# Side-chain requirements for a nanobody against an MmcQ/YjbR family protein

The site on this target, an MmcQ/YjbR family DNA-binding protein from Oscillospiraceae, is largely helical and mixes nonpolar side chains with charged ones. A binder must cover the former without stranding the latter away from water or hydrogen-bond partners.

Target sequence: MTKEEYLEFCGNLGGAVLDSPFSDDFESVVARHSAGRKWFALVMKLGEKWVVNLKCEPLEADFLRKIYEGVIPAYHMNKTHWNTVFLDSDVPRAEIERMTLASFALTEKKIRTGKNREILPK

Starting nanobody: QVQLQESGGGLVQPGGSLRLSCAASGDISNIKLMGWYRQSPGKQRELVATIISSGYKYHVYSVKGRFTISRENAKNAWYLQMNSLKPEDTGVYYCHAVVRGALASWGQGTQVTVSS

The two are predicted to dock like this:
Amino acid sequence: MTKEEYLEFCGNLGGAVLDSPFSDDFESVVARHSAGRKWFALVMKLGEKWVVNLKCEPLEADFLRKIYEGVIPAYHMNKTHWNTVFLDSDVPRAEIERMTLASFALTEKKIRTGKNREILPK
Amino acid sequence: QVQLQESGGGLVQPGGSLRLSCAASGDISNIKLMGWYRQSPGKQRELVATIISSGYKYHVYSVKGRFTISRENAKNAWYLQMNSLKPEDTGVYYCHAVVRGALASWGQGTQVTVSS
């Protein structure tokens, strides 16, 4: 999967925005929720290869690292909750997309339902 | 842990339809994403569709427009509506869940056969 194909996928997600927030890095791109602005994907170079950093449940993250050569502990993020995924590796496109959707779901802002000021986000 | 049980597979002619069901039990309150995978003869298991807890759906290109993933909250059940079925859709279909705080879960699979 190319960087351009990956960014197109992210741009087609409902409630996602693409951003280049780094003043000294013009190539890296953040995908984040339009509501709440939380990051769910960071596309960047690691050496000469394109990678994406994605949030993942810790046990599942460890499992994915064991079955895919192209999944390693996150380079710039919390290694317990984030993986680095090589876009051009043994990881199929559909799995990269699934992991991205999982990260999107795991990073969604909690919405208070019917109770102002009674339940705070964790 | 979450336990998943698929149903609704069977034999159907090309152009026909099937509806797969996935019933979830156990610690279901933390399911963040449900997905359907399939394994065709001689191939590795592949993603078919996903739905996240907010309702966003993703379908792979080969099934887009023919298959629809959905959720029925009252029954803790997820569905894959499969229309315009082709012989290439033949395989074992697996339900999959991403669960906050746990390993992902898999069902046992249900056979779908599309043949004349």

Numbering is sequential along each chain and follows no antibody scheme. All structures and binding effects are computed by a model rather than measured. Each step alters the best design so far within its complementarity-determining regions (CDRs).

## 1. Position 30

For asparagine 30 to leucine in CDR1, the model predicts improved binding. Neither residue touches the target consistently. Binder Tyr58 gains contact with target Asn12, but any link to the substitution is indirect and unexplained. Leu30 is carried forward.

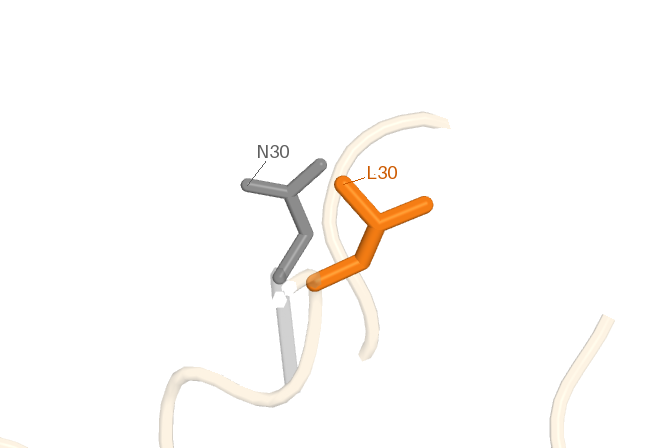
Asparagine 30 (gray) to leucine (orange), with no target residue (blue in other close-ups) near enough to draw. Only one of the repeated predictions is pictured each time, with dashes for its possible hydrogen bonds; the description keeps to bonds found in a majority of the models.

## 2. Position 98

If valine 98 to proline is introduced in CDR3, the predicted verdict is severe impairment. Val98 rests against target Ala102, whereas the variant cannot be placed reliably. Proline removes a backbone NH and may distort the loop's base. Val98 stays.

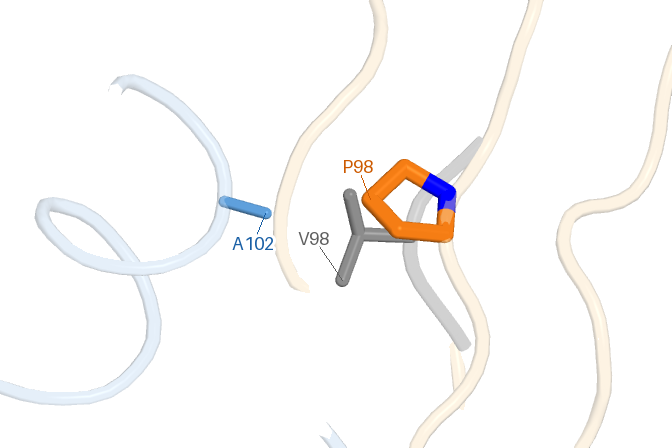
Valine 98 to proline, overlaid on the earlier pose, beside target Ala102.

## 3. Positions 56 and 103

Combining tyrosine 56 to arginine with leucine 103 to serine is expected to leave the nanobody far less able to bind. In CDR2, Tyr56 hydrogen-bonds to the target backbone at Leu13 and Gly14 and touches target Phe104; in CDR3, Leu103 covers target Leu59 and Phe63. Either substitution could sacrifice nonpolar packing. No credible complex emerges, and both are dropped.

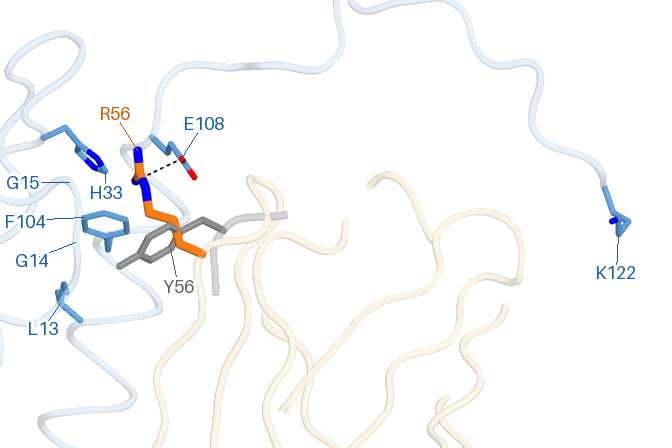
Tyrosine 56 to arginine near target Leu13, Gly14 and Phe104.

## 4. Position 52

When isoleucine 52 to asparagine enters CDR2, predicted binding declines. Packing against target Ala105 gives way to a hydrogen bond with target Glu108. Meanwhile, binder Ser54 loses its bond to that glutamate, and binder Tyr56 leaves target Phe104. The new bond apparently just replaces another, at a cost in packing. Ile52 stays.

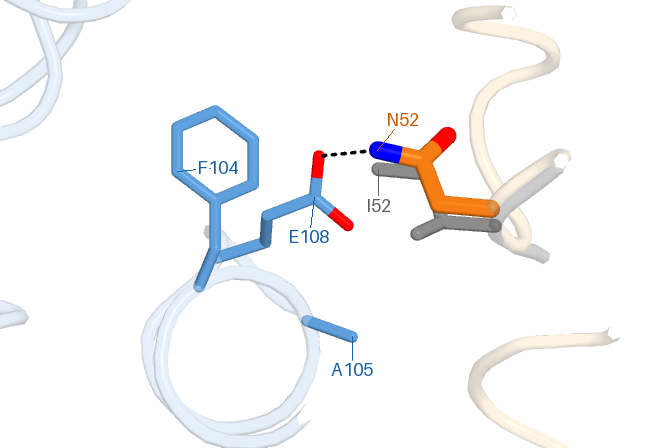
Isoleucine 52 to asparagine with target Phe104, Ala105 and Glu108.

## 5. Position 33

The leucine 33 to isoleucine variant is predicted to bind much less strongly. Leu33 in CDR1 lies against target Leu101 and Ala105, but its isomer yields no dependable binding mode. With size and hydrophobicity nearly unchanged, branching closer to the backbone is the likely problem. Leu33 stays.

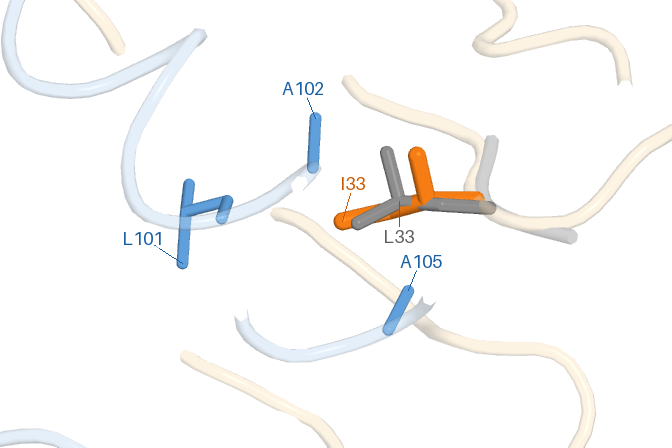
Leucine 33 to isoleucine with target Leu101, Ala102 and Ala105.

## 6. Positions 52 and 100

Together, isoleucine 52 to valine and arginine 100 to isoleucine raise modelled affinity. Val52 keeps contact with target Ala105 and adds Phe104. In CDR3, Arg100 only grazes target Glu57, while Ile100 grazes both Glu57 and Leu106.

Binder Lys32, Thr50 and Tyr56 gain contacts with target Ala105, Leu101 and Gly15, respectively, although Tyr56 loses its Gly14 hydrogen bond and Phe104 contact. The interface may be settling more closely, but neither substitution can be credited alone. Both are carried forward.

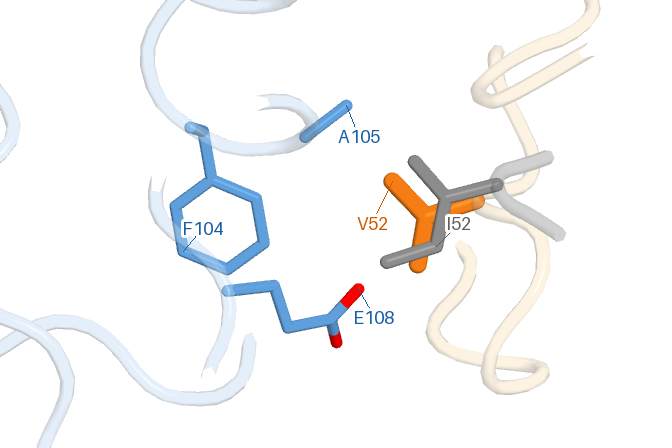
Isoleucine 52 to valine with target Phe104, Ala105 and Glu108.

## 7. Positions 33 and 101

For leucine 33 to phenylalanine with glycine 101 to leucine, the model returns greatly impaired binding. The variant has no well-defined placement. A ring may crowd target Leu101 and Ala105, while leucine may disturb CDR3, where the backbone of binder Gly101 hydrogen-bonds to target Glu57. Neither is kept.

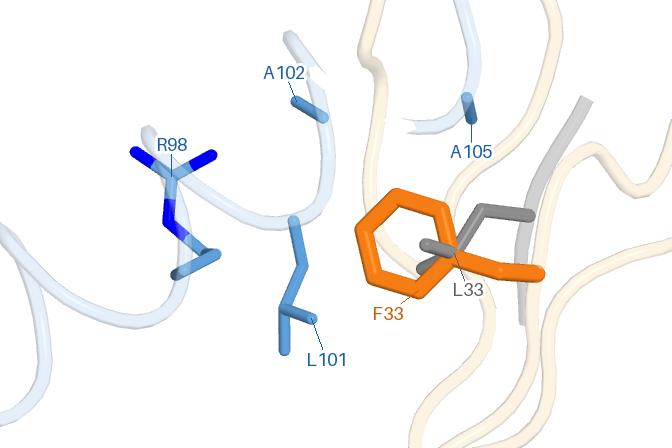
Leucine 33 to phenylalanine near target Arg98, Leu101 and Ala105.

## 8. Positions 32 and 102

If lysine 32 to serine and alanine 102 to proline are introduced, the forecast is a large loss of binding. Binder Lys32 leans on target Ala105, and binder Ala102 skims target Glu57, Leu59 and Glu60. The variant's orientation is uncertain; reduced CDR1 packing or a constrained CDR3 could be responsible. Both are discarded.

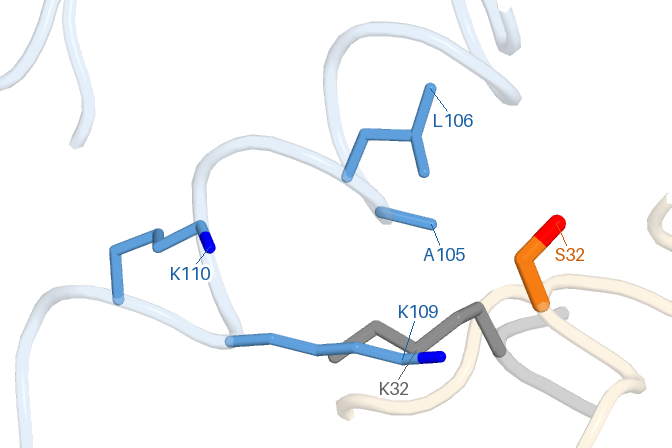
Lysine 32 to serine near target Ala105 and Leu106.

## 9. Position 54

Serine 54 to tyrosine is expected to leave the nanobody about as able to bind. This CDR2 residue trades its hydrogen bond with target Glu108 for one with His33, plus packing against Ala35. Binder His96 gains a hydrogen bond to target Arg98, while binder Val52 loses target Ala105. Gains and losses seem to cancel, and Ser54 stays.

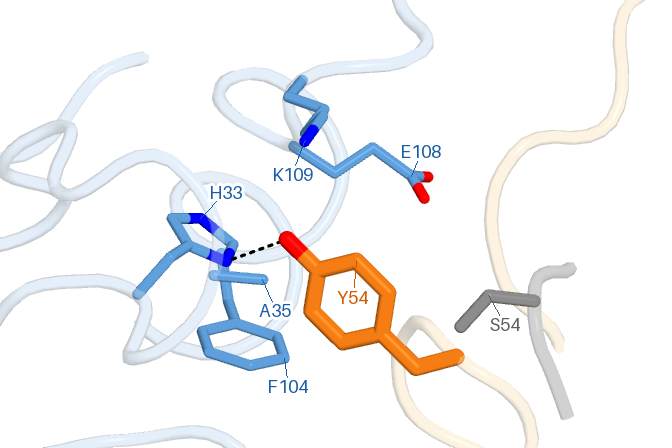
Serine 54 to tyrosine, with the old binder overlaid on the new pose, near target His33, Ala35 and Glu108.

## 10. Positions 57 and 103

When lysine 57 to alanine and leucine 103 to proline enter the best design so far, computed binding falls steeply. No reliable complex results. Lys57 in CDR2 has no persistent target contact, so suspicion falls mainly on removing Leu103 from target Leu59 and Phe63. Neither substitution is retained.

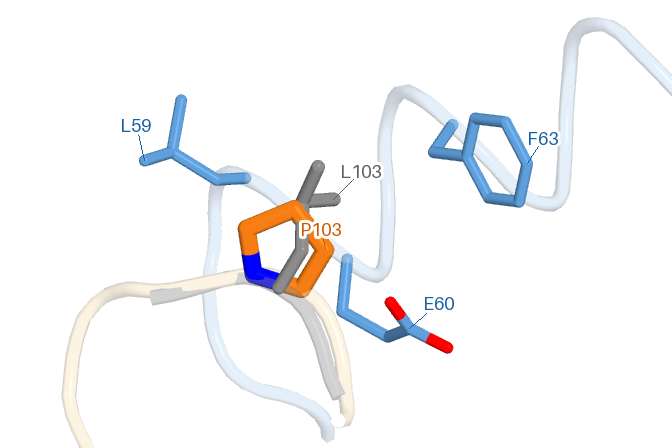
Leucine 103 to proline, overlaid on the earlier pose, with target Leu59, Glu60 and Phe63.

## 11. Positions 56 and 104

The variant with tyrosine 56 to arginine and alanine 104 to histidine is predicted to bind far more weakly. Tyr56 lies against target Gly14 and Gly15, and the backbone of binder Ala104 hydrogen-bonds to target Glu60. Arginine may suit the glycine surface poorly, or histidine may crowd CDR3, but the variant's geometry is unresolved. Both are dropped.

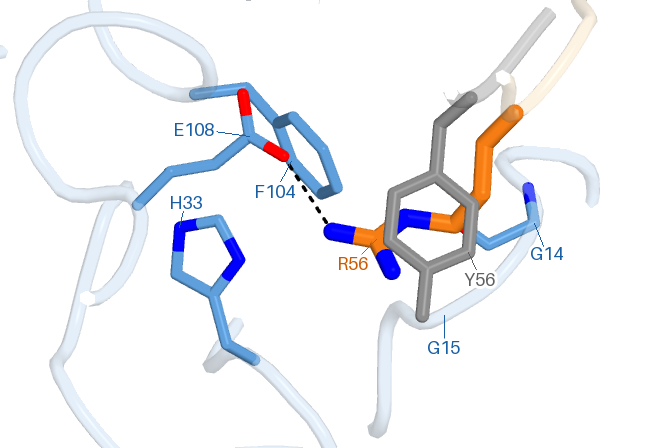
Tyrosine 56 to arginine near target Gly14, Gly15 and Phe104.

## 12. Positions 33 and 56

Leucine 33 to arginine with tyrosine 56 to phenylalanine sharply lowers modelled affinity. No trustworthy arrangement is found. Phenylalanine preserves the ring that meets target Gly14 and Gly15, whereas arginine would bring charge to nonpolar target Leu101 and Ala105, making it the likelier cause. Neither is kept.

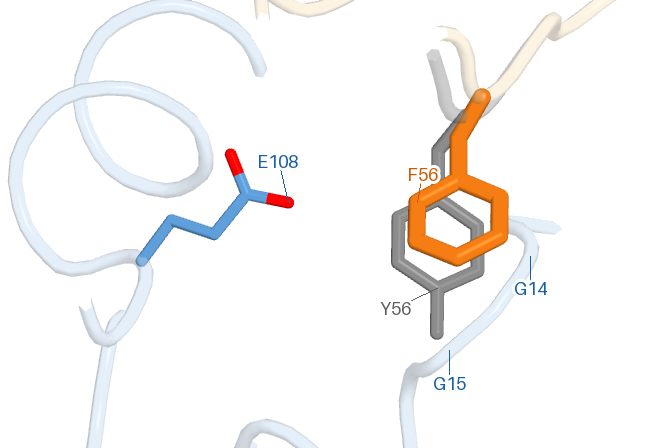
Tyrosine 56 to phenylalanine, overlaid on the earlier pose, with target Gly14, Gly15 and Glu108.

## 13. Positions 54 and 58

For serine 54 to glycine with tyrosine 58 to valine, both in CDR2, the model predicts much poorer binding. The nanobody sits differently: Gly54 loses the hydrogen bond to target Glu108, and residue 58 moves from target Phe9, Asn12 and Leu13 to Ala94 and Glu97. The original pair may help set the orientation, and it stays.

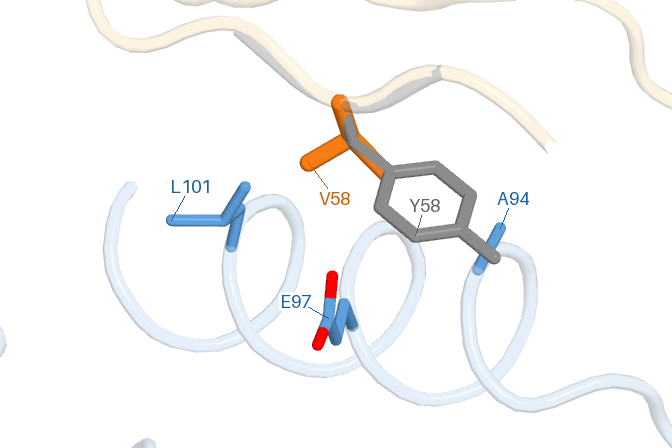
Tyrosine 58 to valine, with the old binder overlaid on the new pose, near target Ala94, Glu97 and Leu101.

## 14. Positions 32 and 99

If lysine 32 to isoleucine and valine 99 to aspartate are introduced, the computed verdict is much weaker binding. The variant cannot be positioned with confidence. Isoleucine may fit target Ala105 less well than lysine, or aspartate may repel target Glu57, which Val99 in CDR3 lightly touches. Both are discarded.

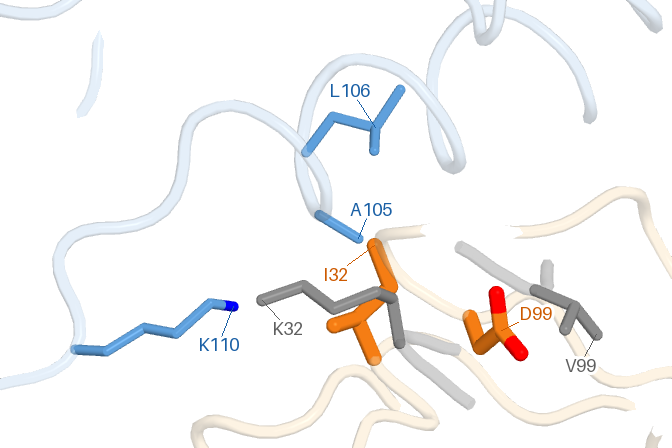
Lysine 32 to isoleucine and valine 99 to aspartate, with target Ala105, Leu106 and Lys110.

## 15. Positions 56 and 98

Tyrosine 56 to phenylalanine with valine 98 to leucine is expected to leave the nanobody better able to bind. The ring shifts from target Gly14 and Gly15 to the hydrophobic Leu13 and Phe104, while the larger Leu98 keeps valine's contacts with target Ala102 and Leu106.

Binder Tyr37 and Ile100 gain packing against target Ala94 and Glu57, respectively, and binder His96 hydrogen-bonds to target Arg98, although Val52 loses target Phe104. Fuller nonpolar burial plausibly explains the joint gain. Both are carried forward.

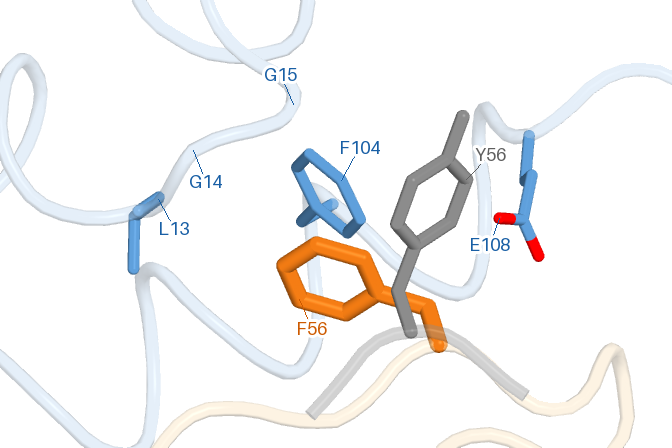
Tyrosine 56 to phenylalanine near target Leu13, Gly14, Gly15 and Phe104.

## 16. Positions 98 and 101

When leucine 98 to asparagine and glycine 101 to leucine are introduced, predicted binding declines heavily. No convincing complex forms. Asparagine would put a polar amide against target Ala102 and Leu106, and leucine might disrupt the backbone bond to target Glu57. Neither is retained.

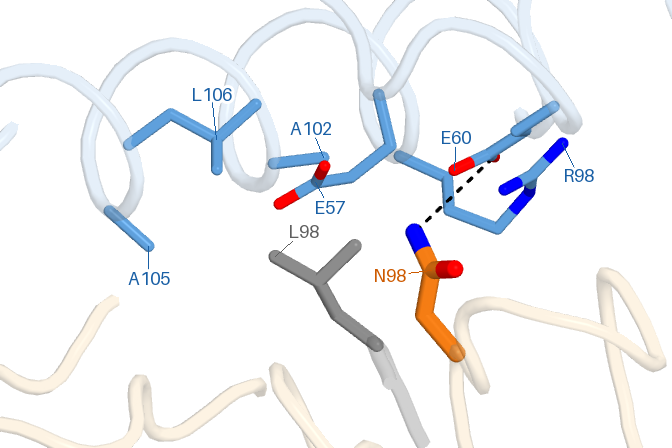
Leucine 98 to asparagine near target Ala102 and Leu106.

## 17. Positions 101 and 102

The variant with glycine 101 to arginine and alanine 102 to tyrosine is predicted to bind about as strongly. Arg101 keeps the backbone bond to target Glu57, so that bond does not require glycine. Tyr102, like alanine, only brushes target Glu57, Leu59 and Glu60, and binder Tyr37 loses target Ala94. The added bulk appears to contribute little, and the pair is not adopted.

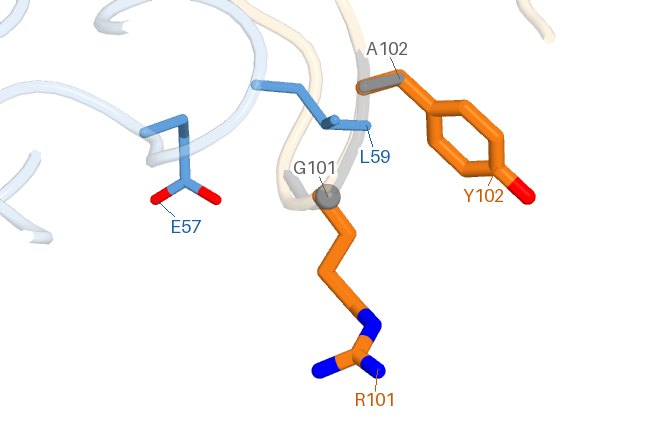
Glycine 101 to arginine and alanine 102 to tyrosine, with target Glu57 and Leu59.

## What the predictions favor

The best design overall comes from step 15 and is predicted to bind far better than the start. It carries asparagine 30 to leucine, isoleucine 52 to valine, tyrosine 56 to phenylalanine, valine 98 to leucine and arginine 100 to isoleucine.

Final nanobody: QVQLQESGGGLVQPGGSLRLSCAASGDISLIKLMGWYRQSPGKQRELVATIVSSGFKYHVYSVKGRFTISRENAKNAWYLQMNSLKPEDTGVYYCHALVIGALASWGQGTQVTVSS

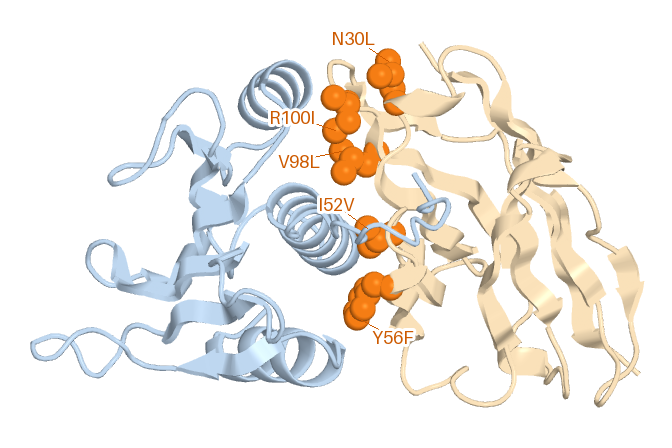
The final complex, with the target pale blue, the binder pale orange and side chains differing from the start as orange spheres.

The predictions favor closely fitted aliphatic side chains along the target helix bearing Leu101, Ala102, Ala105 and Leu106, supplied by binder Leu33, Val52 and Leu98. Beside these, they favor aromatic rings at binder positions 56 and 58, covering target Phe9, Leu13 and Phe104, and leucine at 103 against target Leu59 and Phe63. Several of these preferences rest on paired substitutions.

Hydrogen bonds meet the target's charges: binder Ser54 to Glu108, His96 to Arg98, and the CDR3 backbone to Glu57 and Glu60. Tyrosine at binder position 54, or arginine and tyrosine together at 101 and 102, are tolerated without clear gain. Leucine at 30 is favored despite lacking steady contact.

The predictions argue most directly against isoleucine at binder position 33, asparagine at 52 and proline at 98. Paired results also caution against bulk or charge at 33, polarity at 98, leucine at 101, and giving up either aromatic ring or Leu103.